A series of nanobody variants against a Thermus DNA polymerase

The target was a DNA polymerase from Thermus, possibly a single domain of it, with this sequence: MATSLERDKEAVLQALAPYLQGRGVKLILYGSHARQEAGRGSDLDLALLGPKPLGELLPLLREALEEAPVLRRVDLVDLGEVDPAFRERVLREGVVWAEF

The site spanned several strands and the helices and loops around them. The binder was a 125-residue nanobody, which started as: QVQLQESGGGLVQAGGSLRLSCAASGRTSSIVIMGWYRQAPGKEREFVATITWFGEPFYADSVKGRFTISRDNAKNTVYLQMNSLKPEDTAVYYCAAYGETADEELLGYRLSEYWGQGTQVTVSS

Predicted complex (target, then binder):
Amino acid sequence: MATSLERDKEAVLQALAPYLQGRGVKLILYGSHARQEAGRGSDLDLALLGPKPLGELLPLLREALEEAPVLRRVDLVDLGEVDPAFRERVLREGVVWAEF
Amino acid sequence: QVQLQESGGGLVQAGGSLRLSCAASGRTSSIVIMGWYRQAPGKEREFVATITWFGEPFYADSVKGRFTISRDNAKNTVYLQMNSLKPEDTAVYYCAAYGETADEELLGYRLSEYWGQGTQVTVSS
Repeated sequence: MATSLERDKEAVLQALAPYLQGRGVKLILYGSHARQEAGRGSDLDLALLGPKPLGELLPLLREALEEAPVLRRVDLVDLGEVDPAFRERVLREGVVWAEF
Repeated sequence: QVQLQESGGGLVQAGGSLRLSCAASGRTSSIVIMGWYRQAPGKEREFVATITWFGEPFYADSVKGRFTISRDNAKNTVYLQMNSLKPEDTAVYYCAAYGETADEELLGYRLSEYWGQGTQVTVSS
């Protein structure tokens, strides 16, 4: 039986694939879910790491996730455009969910 | 599972240059990112530069324009070219790598941290 996290992961992957397939971008889960500290209302914290910053694509990806059948609220960031301390934290605690 | 070996450190006059190397061995196919960190005596280890498996570099503000990170994928080696060195660049420089290991509870691959032993860089005025 698929967990709610498994279902949300699949919905995220389906929403992002049309934009990211073939670009070599990794999708990383971080935050409370990756630290196994998540509560019922916890957002799904996602980061992207690719060969170059996503730029204008990032707003489109966020919009696609807003329209996807994801149970949790999703927060999406681009690791190519965050400060070093934040990037370090994501890399240390993160779980790679997929590569497009 | 991943071993990292730094080389190229030493003593140099201010304004000079050094090139550090870090060779990775073991399960190198799992490596996603490699990079350099440094630690001066009595200070916290700080980020210097990273490079992804695609070759995208990322730098700390304090080294932009002076340091260049690069990678030789065939040799599983990263380099740090350090130009216009300053006394404040004096530190032990550590190579680091992040590699994937399976995490079935979270449905993916956790990034494990690997560290080299460090190489001393000393910049005299």

All structures and binding outcomes here were computed predictions, not measurements. Numbering runs sequentially along each chain and follows no antibody scheme.

In the starting model, CDR3 ran along target V95 to W97 and reached the neighbouring helices. CDR1 and CDR2 covered the area around target K26, L49 and P51, while framework residues met target P84 and E88. Each design was made from, and compared with, the best so far, called the parent.

Adding Y98E and Y109V together to CDR3 was predicted to make binding far weaker. In the parent, Y98 hydrogen-bonded to target E88 and rested against L91, while Y109 paired backbone to backbone with target V96. The variant could not be placed reliably. A glutamate at 98 may have been repelled by target E88, but the two mutations' effects could not be separated.

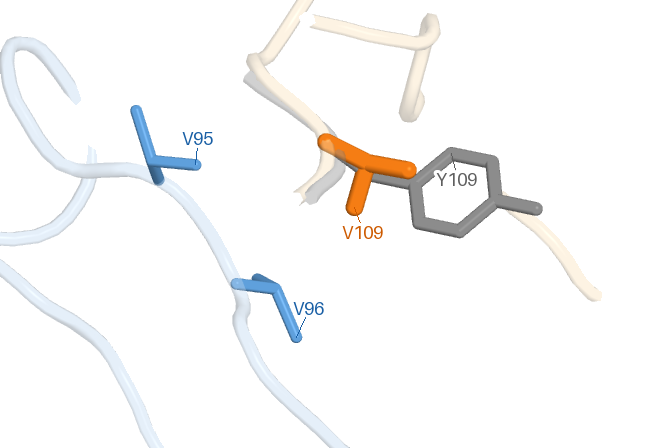
Y109V beside target V95 and V96, with the old side chain gray, the new one orange and target residues blue. Here and below, any dashes link polar atoms that lie close in one sampled model; the text goes by what most predictions agree on, which may be fewer bonds.

L107I made the nanobody less sticky toward the target in the model. This CDR3 leucine had lain against target E6 and K9 on a helix, with a backbone hydrogen bond to K9. The isoleucine's contacts were uncertain, though branching nearer the backbone may have fitted that surface less well.

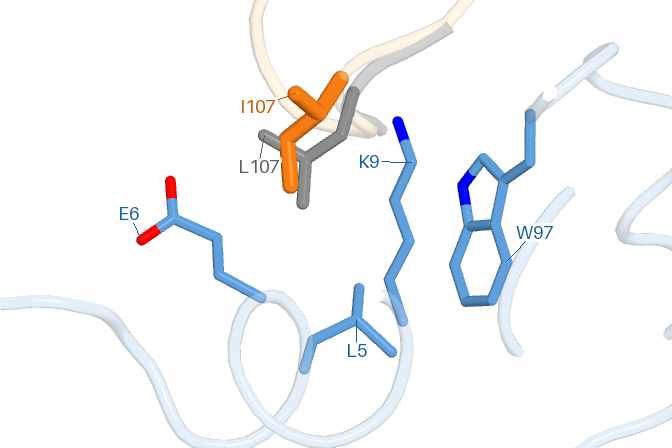
L107I with target L5, E6, K9 and W97.

For R110F, the computed verdict was far worse. In the parent's CDR3, R110 hydrogen-bonded to the backbone of target A34 and E93, bridging two helices. No dependable pose emerged for the variant, but a phenyl ring cannot donate such bonds, which plausibly explained the loss.

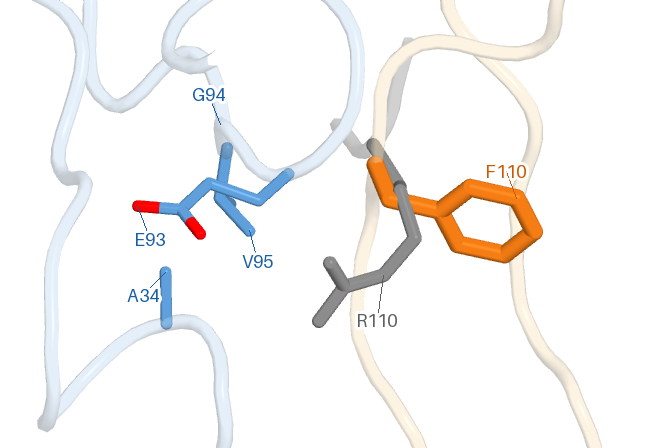
R110F laid onto the parent's pose, with target A34, E93, G94 and V95.

Carrying R110H, the modelled complex appeared less stable than the parent, though the drop was smaller than with phenylalanine. Its geometry was unresolved. Histidine can donate a hydrogen bond, but it probably lacked the reach to join target A34 and E93.

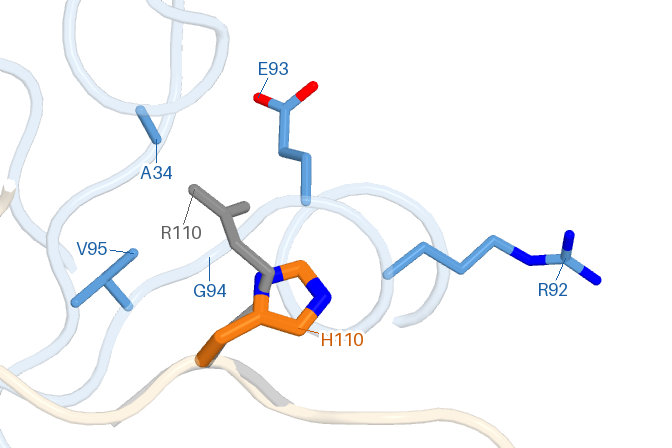
R110H near target A34 and R92 to V95.

In predicted binding, the R110M variant was severely impaired. Methionine kept much of arginine's length and flexibility but offered no donor to the backbone of target A34 or E93. Although the variant's placement was unreliable, the result suggested that length alone was insufficient.

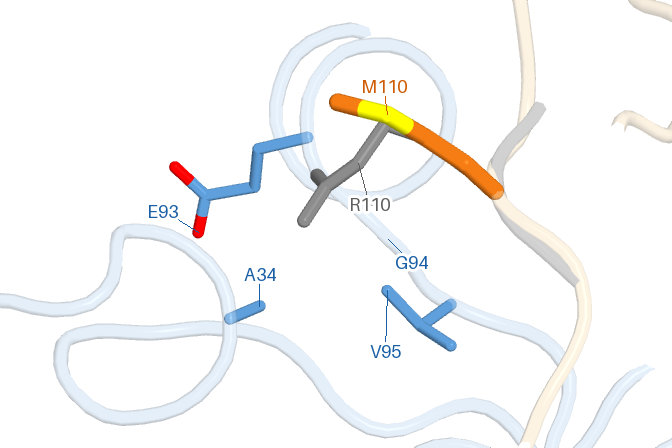
R110M alongside target A34, E93, G94 and V95.

The expected outcome of F58D was a loss of binding. The CDR2 phenylalanine had leaned on P84 and R87 in a target helix. Aspartate might in principle have paired with that arginine, but there was no trustworthy pose to support this, and losing the ring's broad surface probably mattered more.

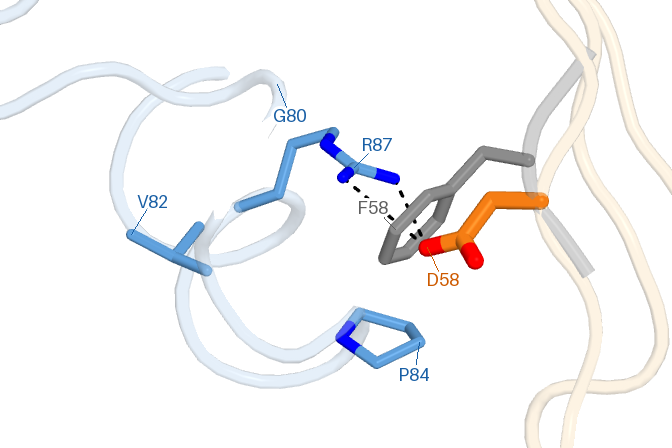
F58D with target G80, V82, P84 and R87.

Introducing E105N left predicted binding about the same, and the parent was retained. The CDR3 glutamate had hydrogen-bonded to target Q36, whereas asparagine only grazed it. Binder E56 also lost its contact with target P51. Neither of these interactions with target loops seemed to contribute much.

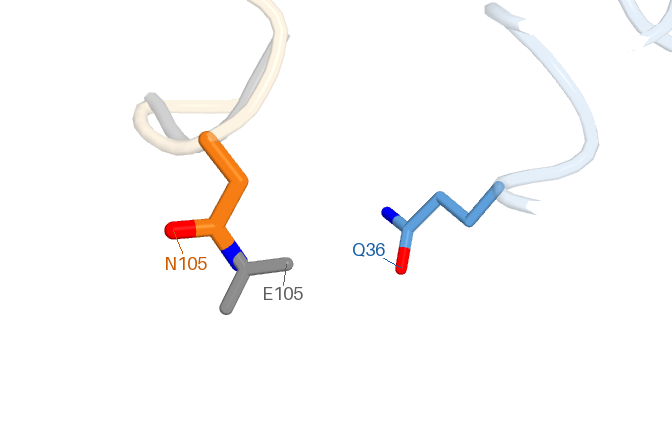
E105N beside target Q36.

R110Q rendered the binder much less sticky in the prediction. Glutamine can donate hydrogen bonds, but it is shorter than arginine and uncharged. With no credible pose to inspect, the likely reading was that the backbone of target A34 and E93 favored arginine's combination of reach, charge and multiple donors.

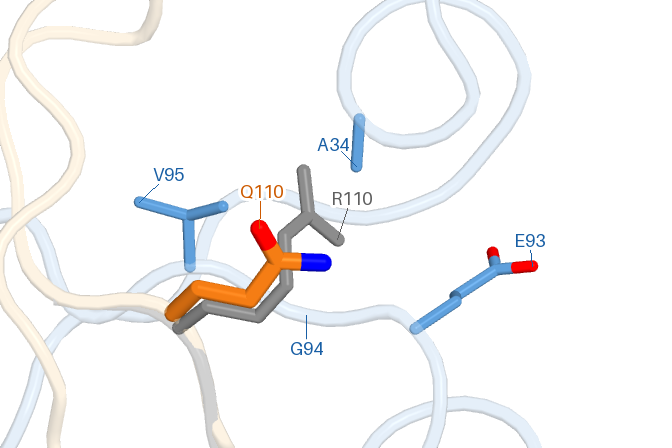
R110Q with target A34, E93, G94 and V95.

The pair F54I and E100L was judged far worse by the model. In the parent, F54 in CDR2 touched target G24 and P51, and E100 in CDR3 formed a salt bridge with target K26. Leucine could not keep that charge pair, a plausible cause, although the variant's arrangement was uncertain and both positions had changed at once.

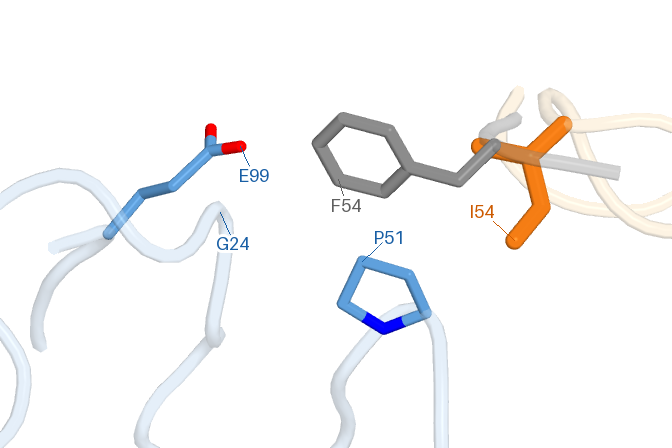
F54I near target G24, P51 and E99.

With L106I and R110L, the computed complex looked far less stable than the parent. Binder L106 had nestled among target A34, Q36 and V95, with a backbone hydrogen bond to W97. The new contacts could not be assigned. Losing the arginine's hydrogen bonds could have sufficed, given the single mutations at 110, so the effect of L106I remained unknown.

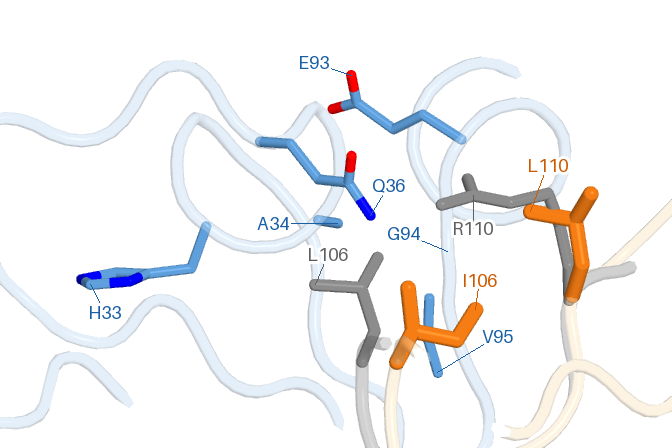
L106I and R110L among target H33, A34, Q36 and E93 to V95.

As for G108D, modelled binding was heavily impaired. This CDR3 glycine only brushed target V95, V96 and W97, but it lay within a stretch whose backbone bonded to that strand. The variant found no convincing pose. A side chain may have crowded the strand or disfavored a bend that glycine allowed.

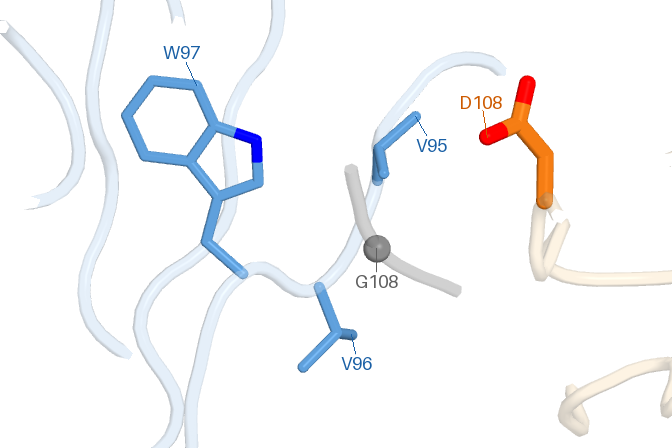
G108D laid onto the parent's pose, beside target V95, V96 and W97.

I33V brought a large predicted gain in binding, and this design replaced the starting one as the parent. In CDR1, isoleucine had touched target L49 and L91, and the smaller valine kept only L91. Elsewhere, binder F58 traded target P84 for G80, binder Y98 gained target R92, and binder L107 gained target L5. Trimming one carbon may have let the whole nanobody settle more comfortably while keeping a hydrophobic contact.

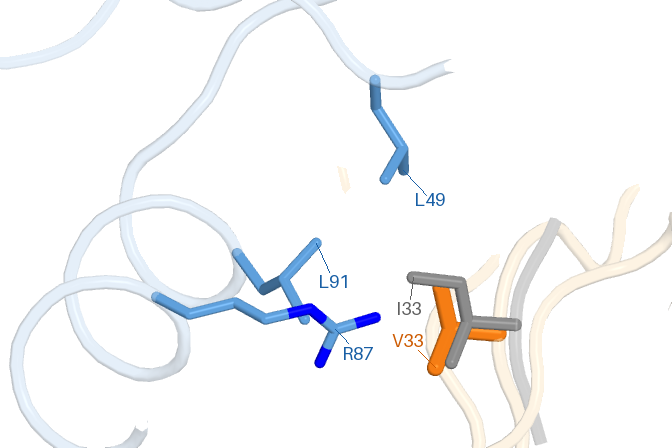
I33V with target L49, R87 and L91.

Adding Y109F to that parent was expected to tighten binding, and the mutation was carried forward. It removed only the hydroxyl, and the backbone hydrogen bond with target V96 persisted. The contacts did not explain the gain.

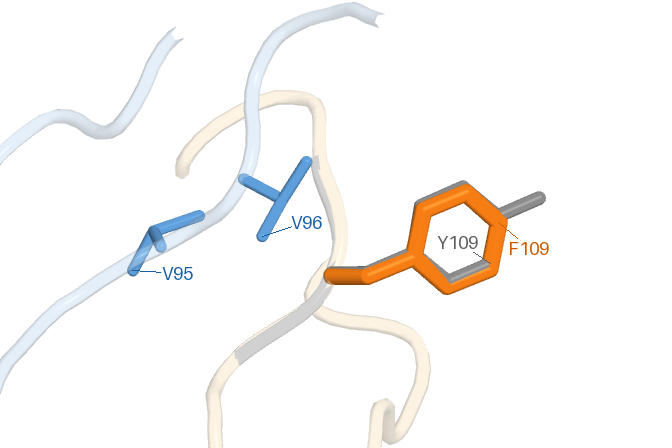
Y109F beside target V95 and V96.

F109D left the nanobody less sticky in the model, so phenylalanine stayed. The backbone bond to target V96 survived, but binder F47 lost contact with target E88, as did binder T52 with target L49. Replacing the ring with a small charged group may have shifted how the binder sat, even though this position bonded through its main chain.

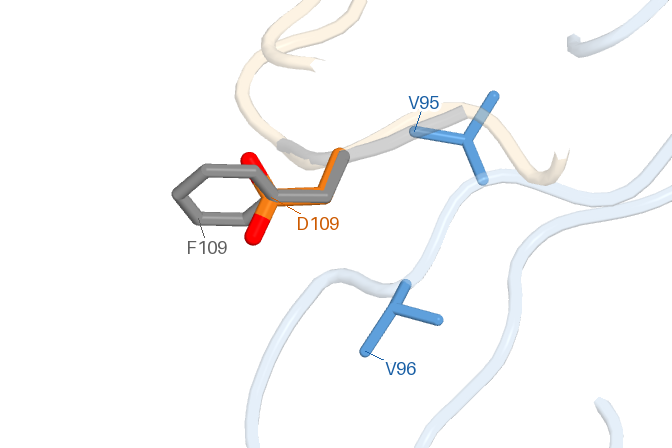
F109D beside target V95 and V96.

For F54D, the computed call was no real difference, and the parent was kept. Aspartate stayed against target P51 but gave up G24. Tolerance of so drastic a substitution suggested that this part of CDR2 did not depend on an aromatic ring.

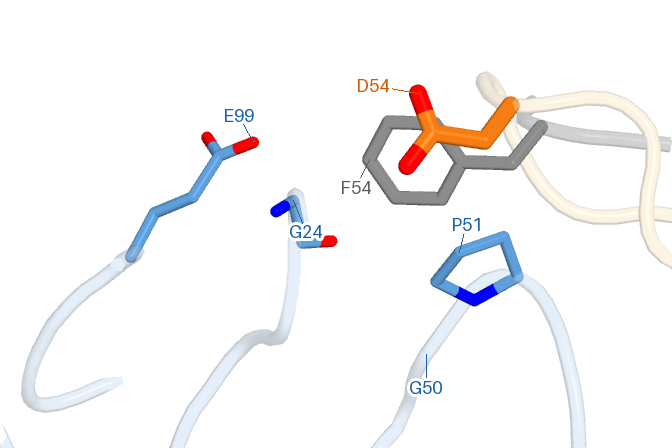
F54D with target G24, G50, P51 and E99.

Carrying F54I and A102P, the predicted complex appeared more stable, and this design became the parent. I54 touched target G24 and P51 just as phenylalanine had, while CDR3 position 102 made no consistent target contact as either alanine or proline. Proline may have stiffened the loop, but neither mutation could be credited alone. The result also cast suspicion on E100L in the earlier pairing with F54I, although the background differed.

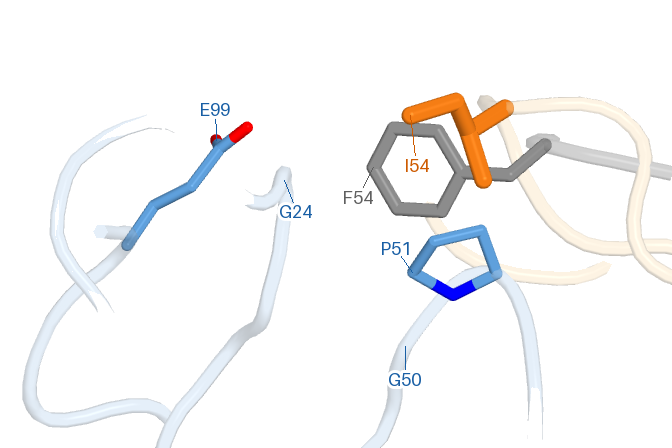
F54I with target G24, G50, P51 and E99.

In terms of expected binding, the G108V variant was greatly impaired and was not kept. Glycine had skimmed target V95 to W97, whereas the valine variant could not be positioned with confidence. Since a charged and a hydrophobic replacement both fared badly, limited space or backbone geometry seemed a likelier cause than polarity.

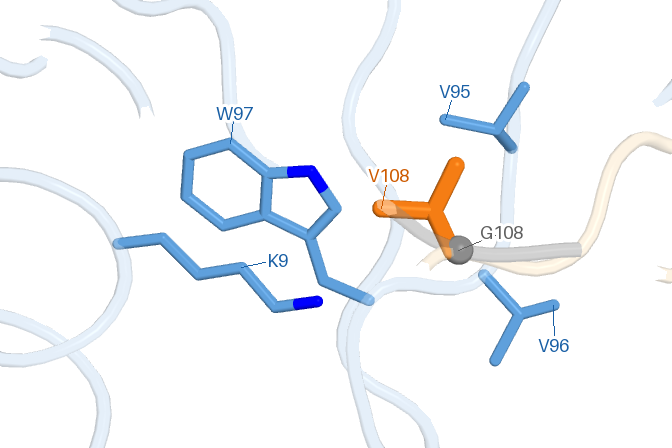
G108V near target K9, V95, V96 and W97.

The best design overall carried I33V, F54I, A102P and Y109F. It had a confidently modelled interface and was predicted to bind far better than the start. Its sequence was: QVQLQESGGGLVQAGGSLRLSCAASGRTSSIVVMGWYRQAPGKEREFVATITWIGEPFYADSVKGRFTISRDNAKNTVYLQMNSLKPEDTAVYYCAAYGETPDEELLGFRLSEYWGQGTQVTVSS

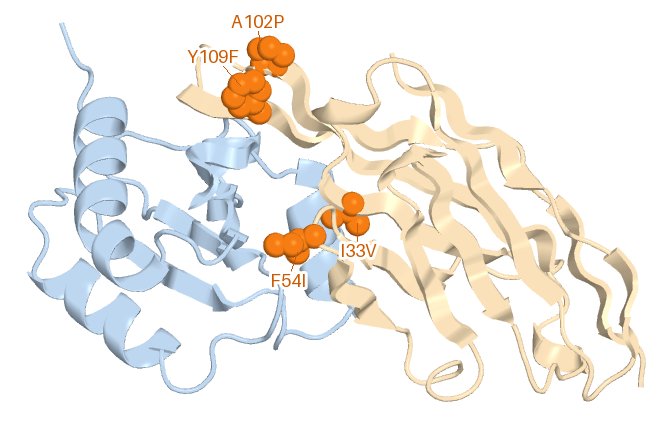
The whole final complex, with the target pale blue, the binder pale orange and side chains differing from the start as orange spheres.

Taken together, the predictions favored a CDR3 lying close along target G94 to W97 and held by backbone hydrogen bonds. Within it they preferred leucine at 107 against the target's first helix, glycine at 108, phenylalanine at 109, and arginine at 110 to reach the backbone of target A34 and E93. Elsewhere on the binder, they favored a small hydrophobic valine at 33 against target L91, and phenylalanine at 58 against target P84 and R87. Binder Y98 at target E88, binder E100 at target K26 and binder L106 at target V95 seemed worth keeping, though each was changed only in a pair. Binder positions 54 and 105 were more forgiving. The models argued against isoleucine at 107 and aspartate at 58 or 109, and most strongly against adding a side chain at 108 or replacing the arginine at 110.